# Binding an exposed loop on a BcepMu gp16 family protein

How can a helical binder hold a surface that is both oily and polar? This site, on a phage-associated protein of the BcepMu gp16 family, combines a tryptophan-bearing loop with charged residues on the neighbouring helices. Burying nonpolar surface is favorable, but every polar group that loses its water needs a new partner.

Target sequence, possibly one domain of the protein: MPKTHFKPLPYPQTLESARAYFLRHGINRSEWARYFGVDQQAISDLLRGQLKGTWGEAHKTAVLLGLKPNPDTPHKTAA

Starting minibinder, 88 residues long: SMEKTIKFIEESFMKGQDSKLEEYVKNMSIDDLKNFISYLKYYYYNILGKLGKKSKKVRKIYRRVRRLGDKVILRIEELEKEEEEKNQ

All structures and binding effects here are model predictions, and experiments might show something different.

The starting binder meets the target mainly through helices 3 and 4. Each mutant carries one swap and is compared with the incumbent, the best design so far.

## 1. Y to M at position 62

This mutant ranks lower than the starting design. Binder Y62, on helix 4, has no lasting contact with the target, yet with methionine there the model cannot place the binder confidently. The contacts do not explain the drop.

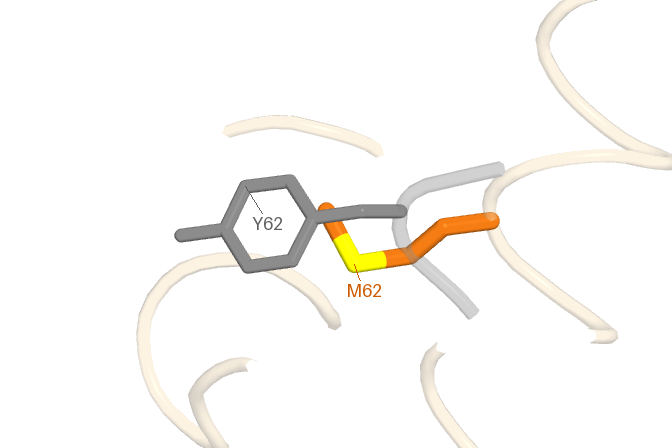
Y to M at position 62, with the old side chain gray and the new one orange; target residues, blue in these close-ups, are too distant to appear here. Here and below, any dashes link polar atoms that lie close in one sampled model; the description keeps to bonds found in a majority of the models.

## 2. I to T at position 73

With threonine here, the design is expected to be a far weaker binder. I73, on helix 4, rests against target T54 and W55, whereas the mutant has no reliable docking. Threonine keeps the branched shape but is smaller and polar, so it probably covers this patch poorly.

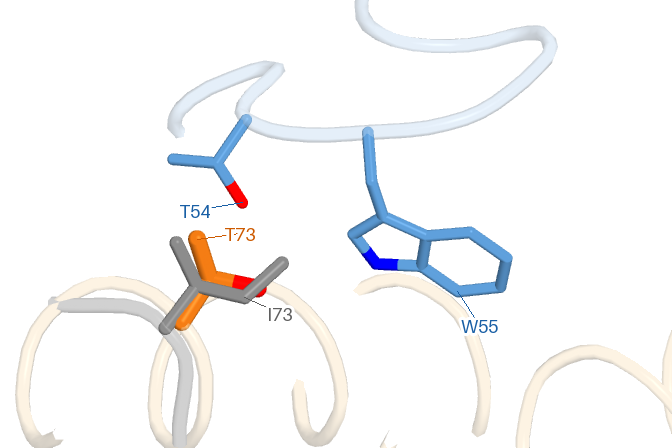
I to T at position 73, beside target T54 and W55.

## 3. D to Y at position 70

The tyrosine mutant is far less likely to bind, by the model. From helix 4, D70 hydrogen-bonds to the backbone of target K52, G53 and T54, and to the T54 side chain. No convincing complex emerges with Y70. A compact carboxylate can accept hydrogen bonds from several directions, an arrangement that a bulky ring is unlikely to reproduce.

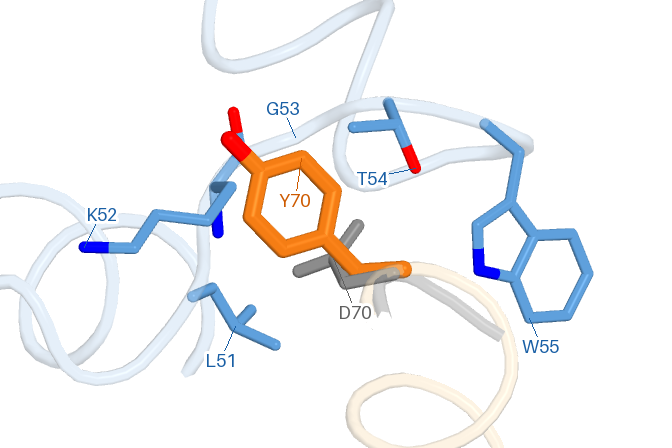
D to Y at position 70, overlaid on the incumbent's pose, with target L51 through W55.

## 4. K to M at position 41

This swap ranks far lower. Binder K41, on helix 3, lies against target W55, while the methionine mutant's placement is uncertain. Lysine offers an aromatic ring both a hydrocarbon stem and a positive charge. Since methionine is similarly long and flexible, the missing charge may be what matters.

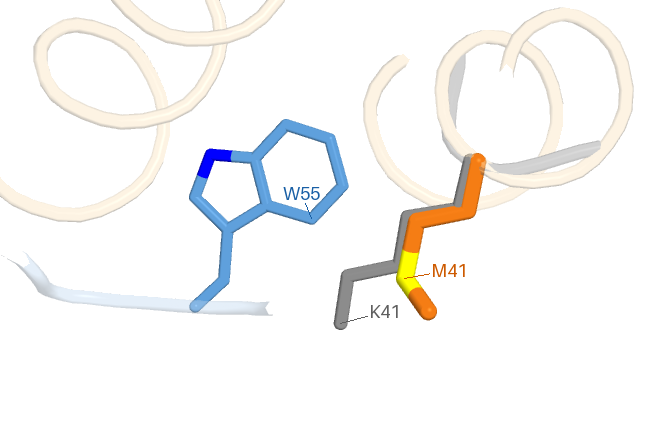
K to M at position 41, overlaid on the incumbent's pose, with target W55.

## 5. G to H at position 69

The model expects a far weaker binder from this swap. G69, on helix 4, only grazes target T54 and W55, and with histidine the complex is no longer predicted with confidence. Glycine probably leaves room for the target loop to approach, and an imidazole ring would crowd that space.

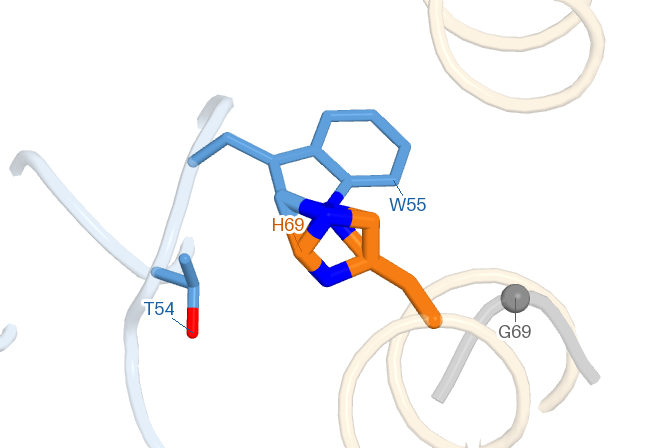
G to H at position 69, near target T54 and W55.

## 6. K to I at position 41

Isoleucine makes the design far less likely to bind, by the model. No dependable arrangement replaces the one in which binder K41 leans on target W55. Both a flexible and a branched nonpolar side chain fall short, which suggests that hydrophobicity alone cannot do lysine's job.

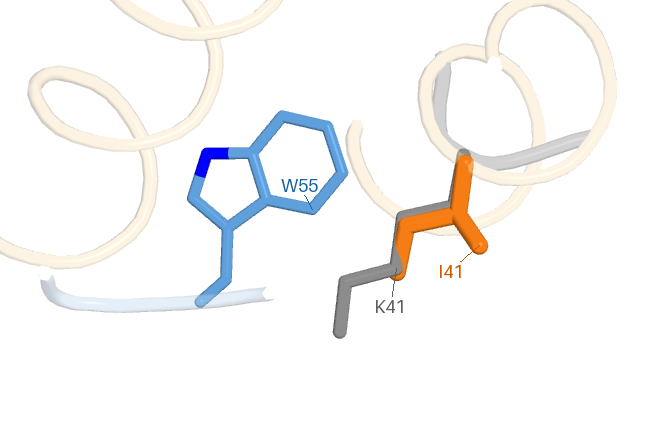
K to I at position 41, superimposed on the incumbent's pose beside target W55.

## 7. L to K at position 74

The lysine mutant ranks far lower. L74, on helix 4, sits against target K52 and T54, but with K74 the model settles on no clear binding mode. The swap plausibly sacrifices nonpolar packing while bringing a positive charge close to the target's own lysine.

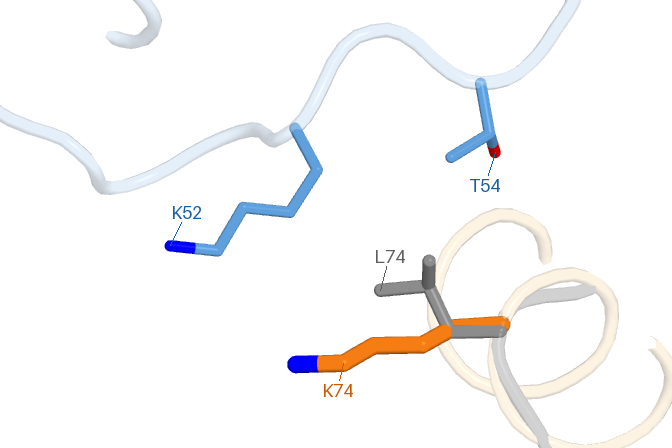
L to K at position 74, superimposed on the incumbent's pose, with target K52 and T54.

## 8. I to S at position 73

This mutant is expected to be a far weaker binder. The packing of binder I73 against target T54 and W55 gives way to an uncertain complex. Serine and threonine point to the same inference: this position needs nonpolar bulk that a small alcohol cannot supply.

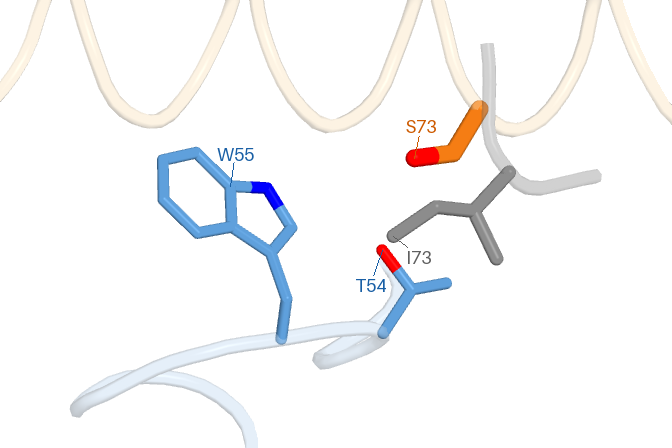
I to S at position 73, beside target T54 and W55.

## 9. R to N at position 63

Asparagine ranks lower, so the starting design remains the incumbent. Binder R63, on helix 4, touches target Q41 and forms a salt bridge with D45, although it also lies near the target's positive R48. The mutant cannot be docked with confidence. Losing reach and charge pairing apparently costs more than relieving that repulsion gains.

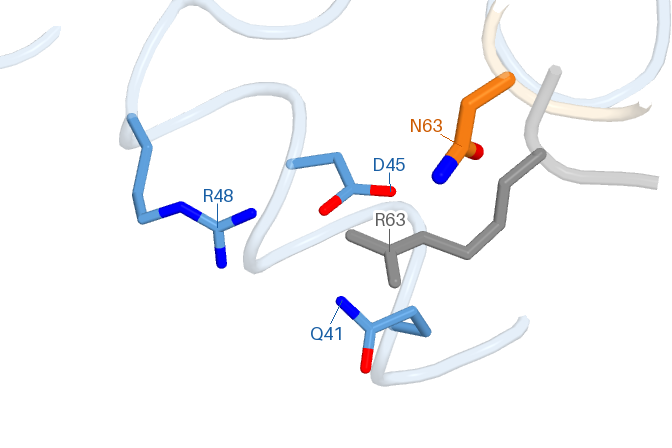
R to N at position 63, with target Q41, D45 and R48.

## 10. I to M at position 37

The methionine mutant ranks higher and becomes the incumbent. I37, on helix 3, makes no consistent contact with the target, whereas M37 reaches target W55. The longer, unbranched side chain probably fills out the nonpolar pocket around the ring.

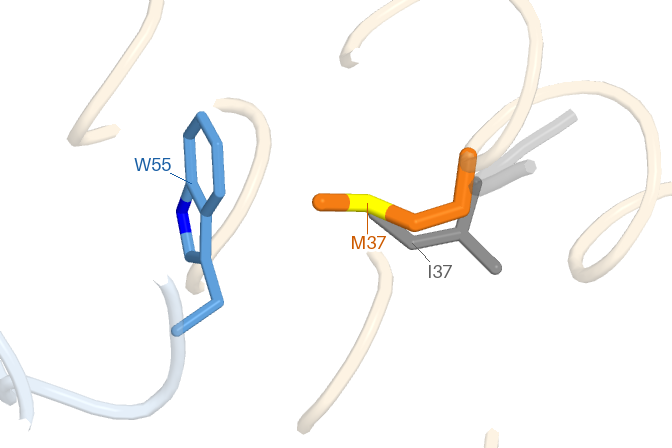
I to M at position 37, beside target W55.

## 11. R to L at position 67

Leucine leaves the design less likely to bind, by the model. In the incumbent, R67 on helix 4 lies against target Q50, while L67 contacts target L51 instead. Elsewhere, binder R66 loses its packing with L51, and binder R63 gains packing with target D45. The new nonpolar contact may simply displace an existing one, at the price of a long polar side chain suited to glutamine.

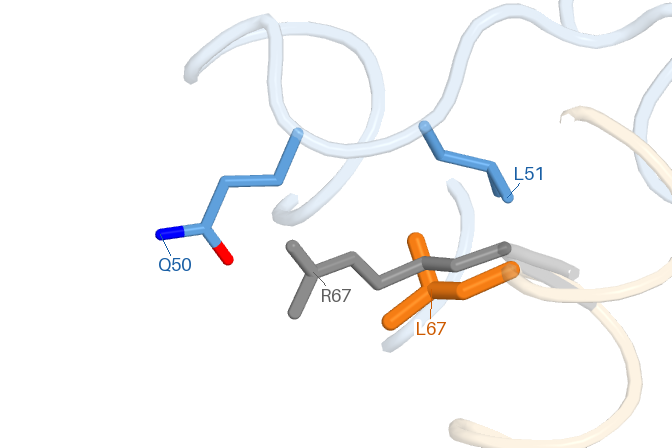
R to L at position 67, with target Q50 and L51.

## 12. R to E at position 66

This charge reversal is expected to give a stronger binder, and it joins M37 in the incumbent. R66, on helix 4, forms salt bridges with target D39 and E57 and touches L51. E66 gives these up but keeps the hydrogen bond from its own backbone to target W55. It also hydrogen-bonds to the backbone of target E57 and A58 and nestles against A58.

Why would an acid suit an acidic neighbourhood? Target E57 and A58 begin a helix, where backbone NH groups lack their usual partners, so glutamate probably caps that helix end.

The surroundings shift too. Binder Y44 moves its hydrogen bond from the side chain of target E57 to the backbone and contacts G56, while binder R63 pairs with target D39. Binder K53 loses its salt bridge to D39, and binder Y45 its contact with W55.

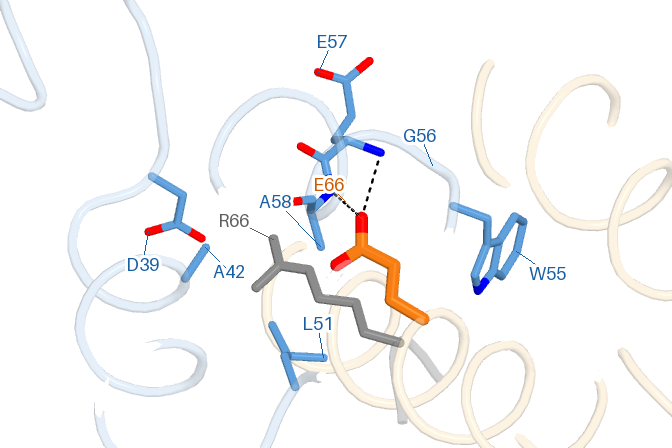
R to E at position 66, with target D39, A42, L51 and W55 through A58.

## 13. R to A at position 63

The alanine mutant ranks lower. Binder R63 now bridges to both target D39 and D45 and lies along Q41, whereas A63 scarcely reaches target D45 and L51. Binder E66 also loses its hydrogen bond to the target E57 backbone. Removing arginine seems to leave the acidic patch unpaired and to unsettle the nearby cap.

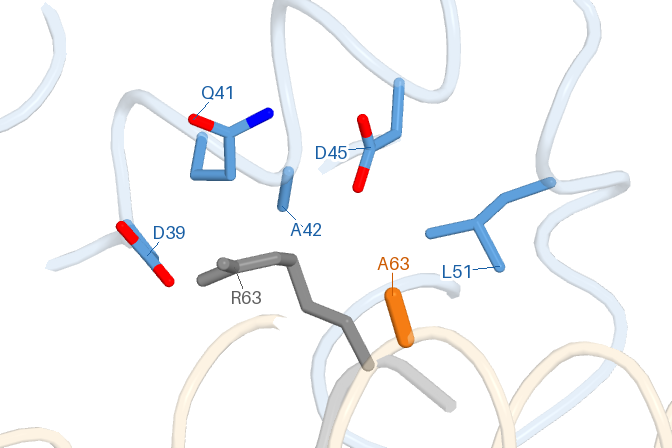
R to A at position 63, with target D39, Q41, A42, D45 and L51.

## 14. R to H at position 63

Histidine is expected to make a weaker binder. H63 fits against target D39, Q41 and A42 but lacks arginine's salt bridges to D39 and D45. Histidine is shorter and mostly uncharged at neutral pH. Together with asparagine and alanine, it suggests that this position calls for a positive charge on a long arm.

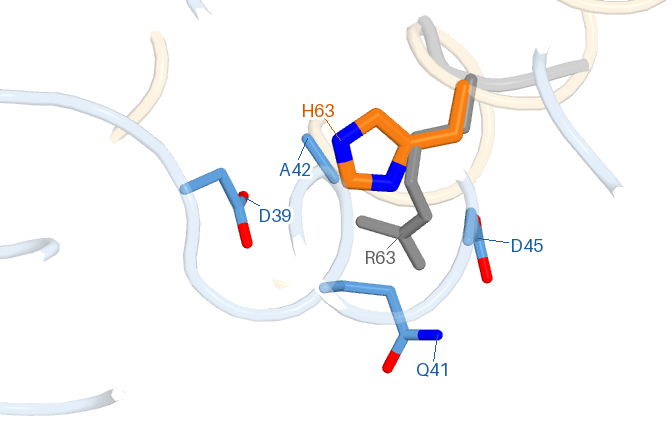
R to H at position 63, with target D39, Q41, A42 and D45.

## 15. Y to M at position 62

Alongside M37 and E66, this swap makes the design more likely to bind, by the model, and it is carried forward. Neither Y62 nor M62 keeps in contact with the target. Binder K53, in a loop, gains packing against target E57, but the link to the swap is unclear. The same swap ranks lower in the starting design, so its effect depends on the surrounding sequence.

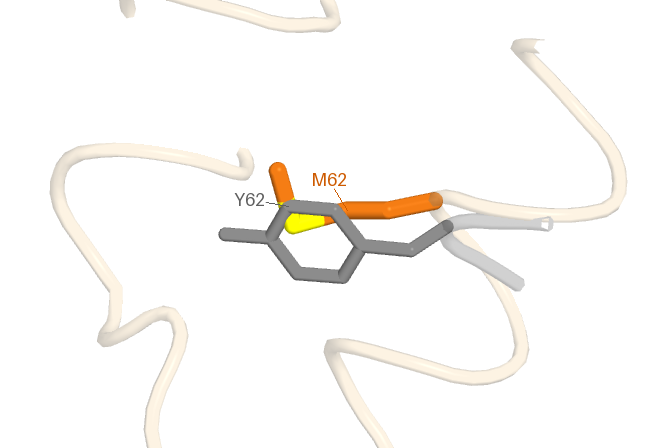
Y to M at position 62, with no target residue near enough to draw.

## 16. E to K at position 66

The lysine mutant ranks far lower, and the incumbent keeps E66. K66 lies against target L51 and W55 and retains the backbone hydrogen bond to W55, but the bonds to the backbone of target E57 and A58 disappear. Binder Y44 loses its hold on target G56 and E57, and binder K53 its packing with E57, although binder L74 gains contact with target T54. Like arginine, lysine cannot accept hydrogen bonds with its charged tip, which fits the capping explanation.

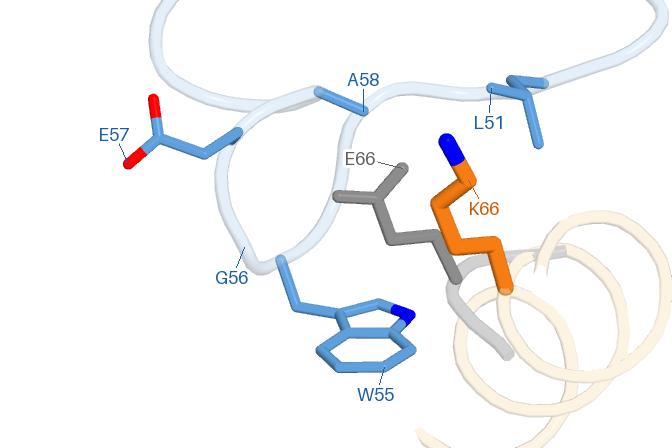
E to K at position 66, with target L51 and W55 through A58.

## The overall best design

The best design is mutant 15, which combines I to M at position 37, Y to M at position 62 and R to E at position 66. It ranks far higher than the start, and its interface is predicted with confidence.

Its sequence: SMEKTIKFIEESFMKGQDSKLEEYVKNMSIDDLKNFMSYLKYYYYNILGKLGKKSKKVRKIMRRVERLGDKVILRIEELEKEEEEKNQ

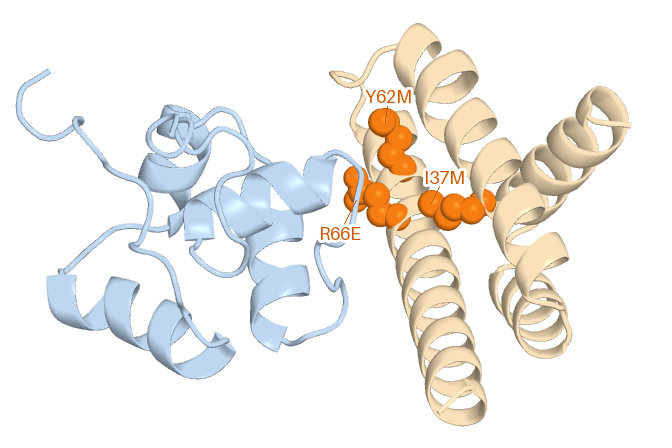
The whole final complex, with the target pale blue, the binder pale orange and the side chains that differ from the start shown as orange spheres.

## What this target wants from a binder

The predictions favor enclosing target W55 with binder M37, K41, Y44, Y45, V65 and I73. Within that pocket, they prefer a long nonpolar side chain at 37, lysine at 41 and nonpolar bulk at 73, with glycine nearby at 69. Along the same target loop, they favor binder L74 against K52 and binder R67 against Q50.

They also favor carboxylates facing exposed target backbone: D70 at the loop around K52 and T54, and E66 at the helix start formed by E57 and A58. Arginine is preferred at 63, where it joins binder R59 in pairing with target D39. Methionine at 62 helps only in the later sequence context.

By the model, the swaps to avoid are small polar residues at 73, large rings at 69 or 70, nonpolar replacements at 41 or 67, shorter neutral residues at 63, and positive charges at 66 or 74.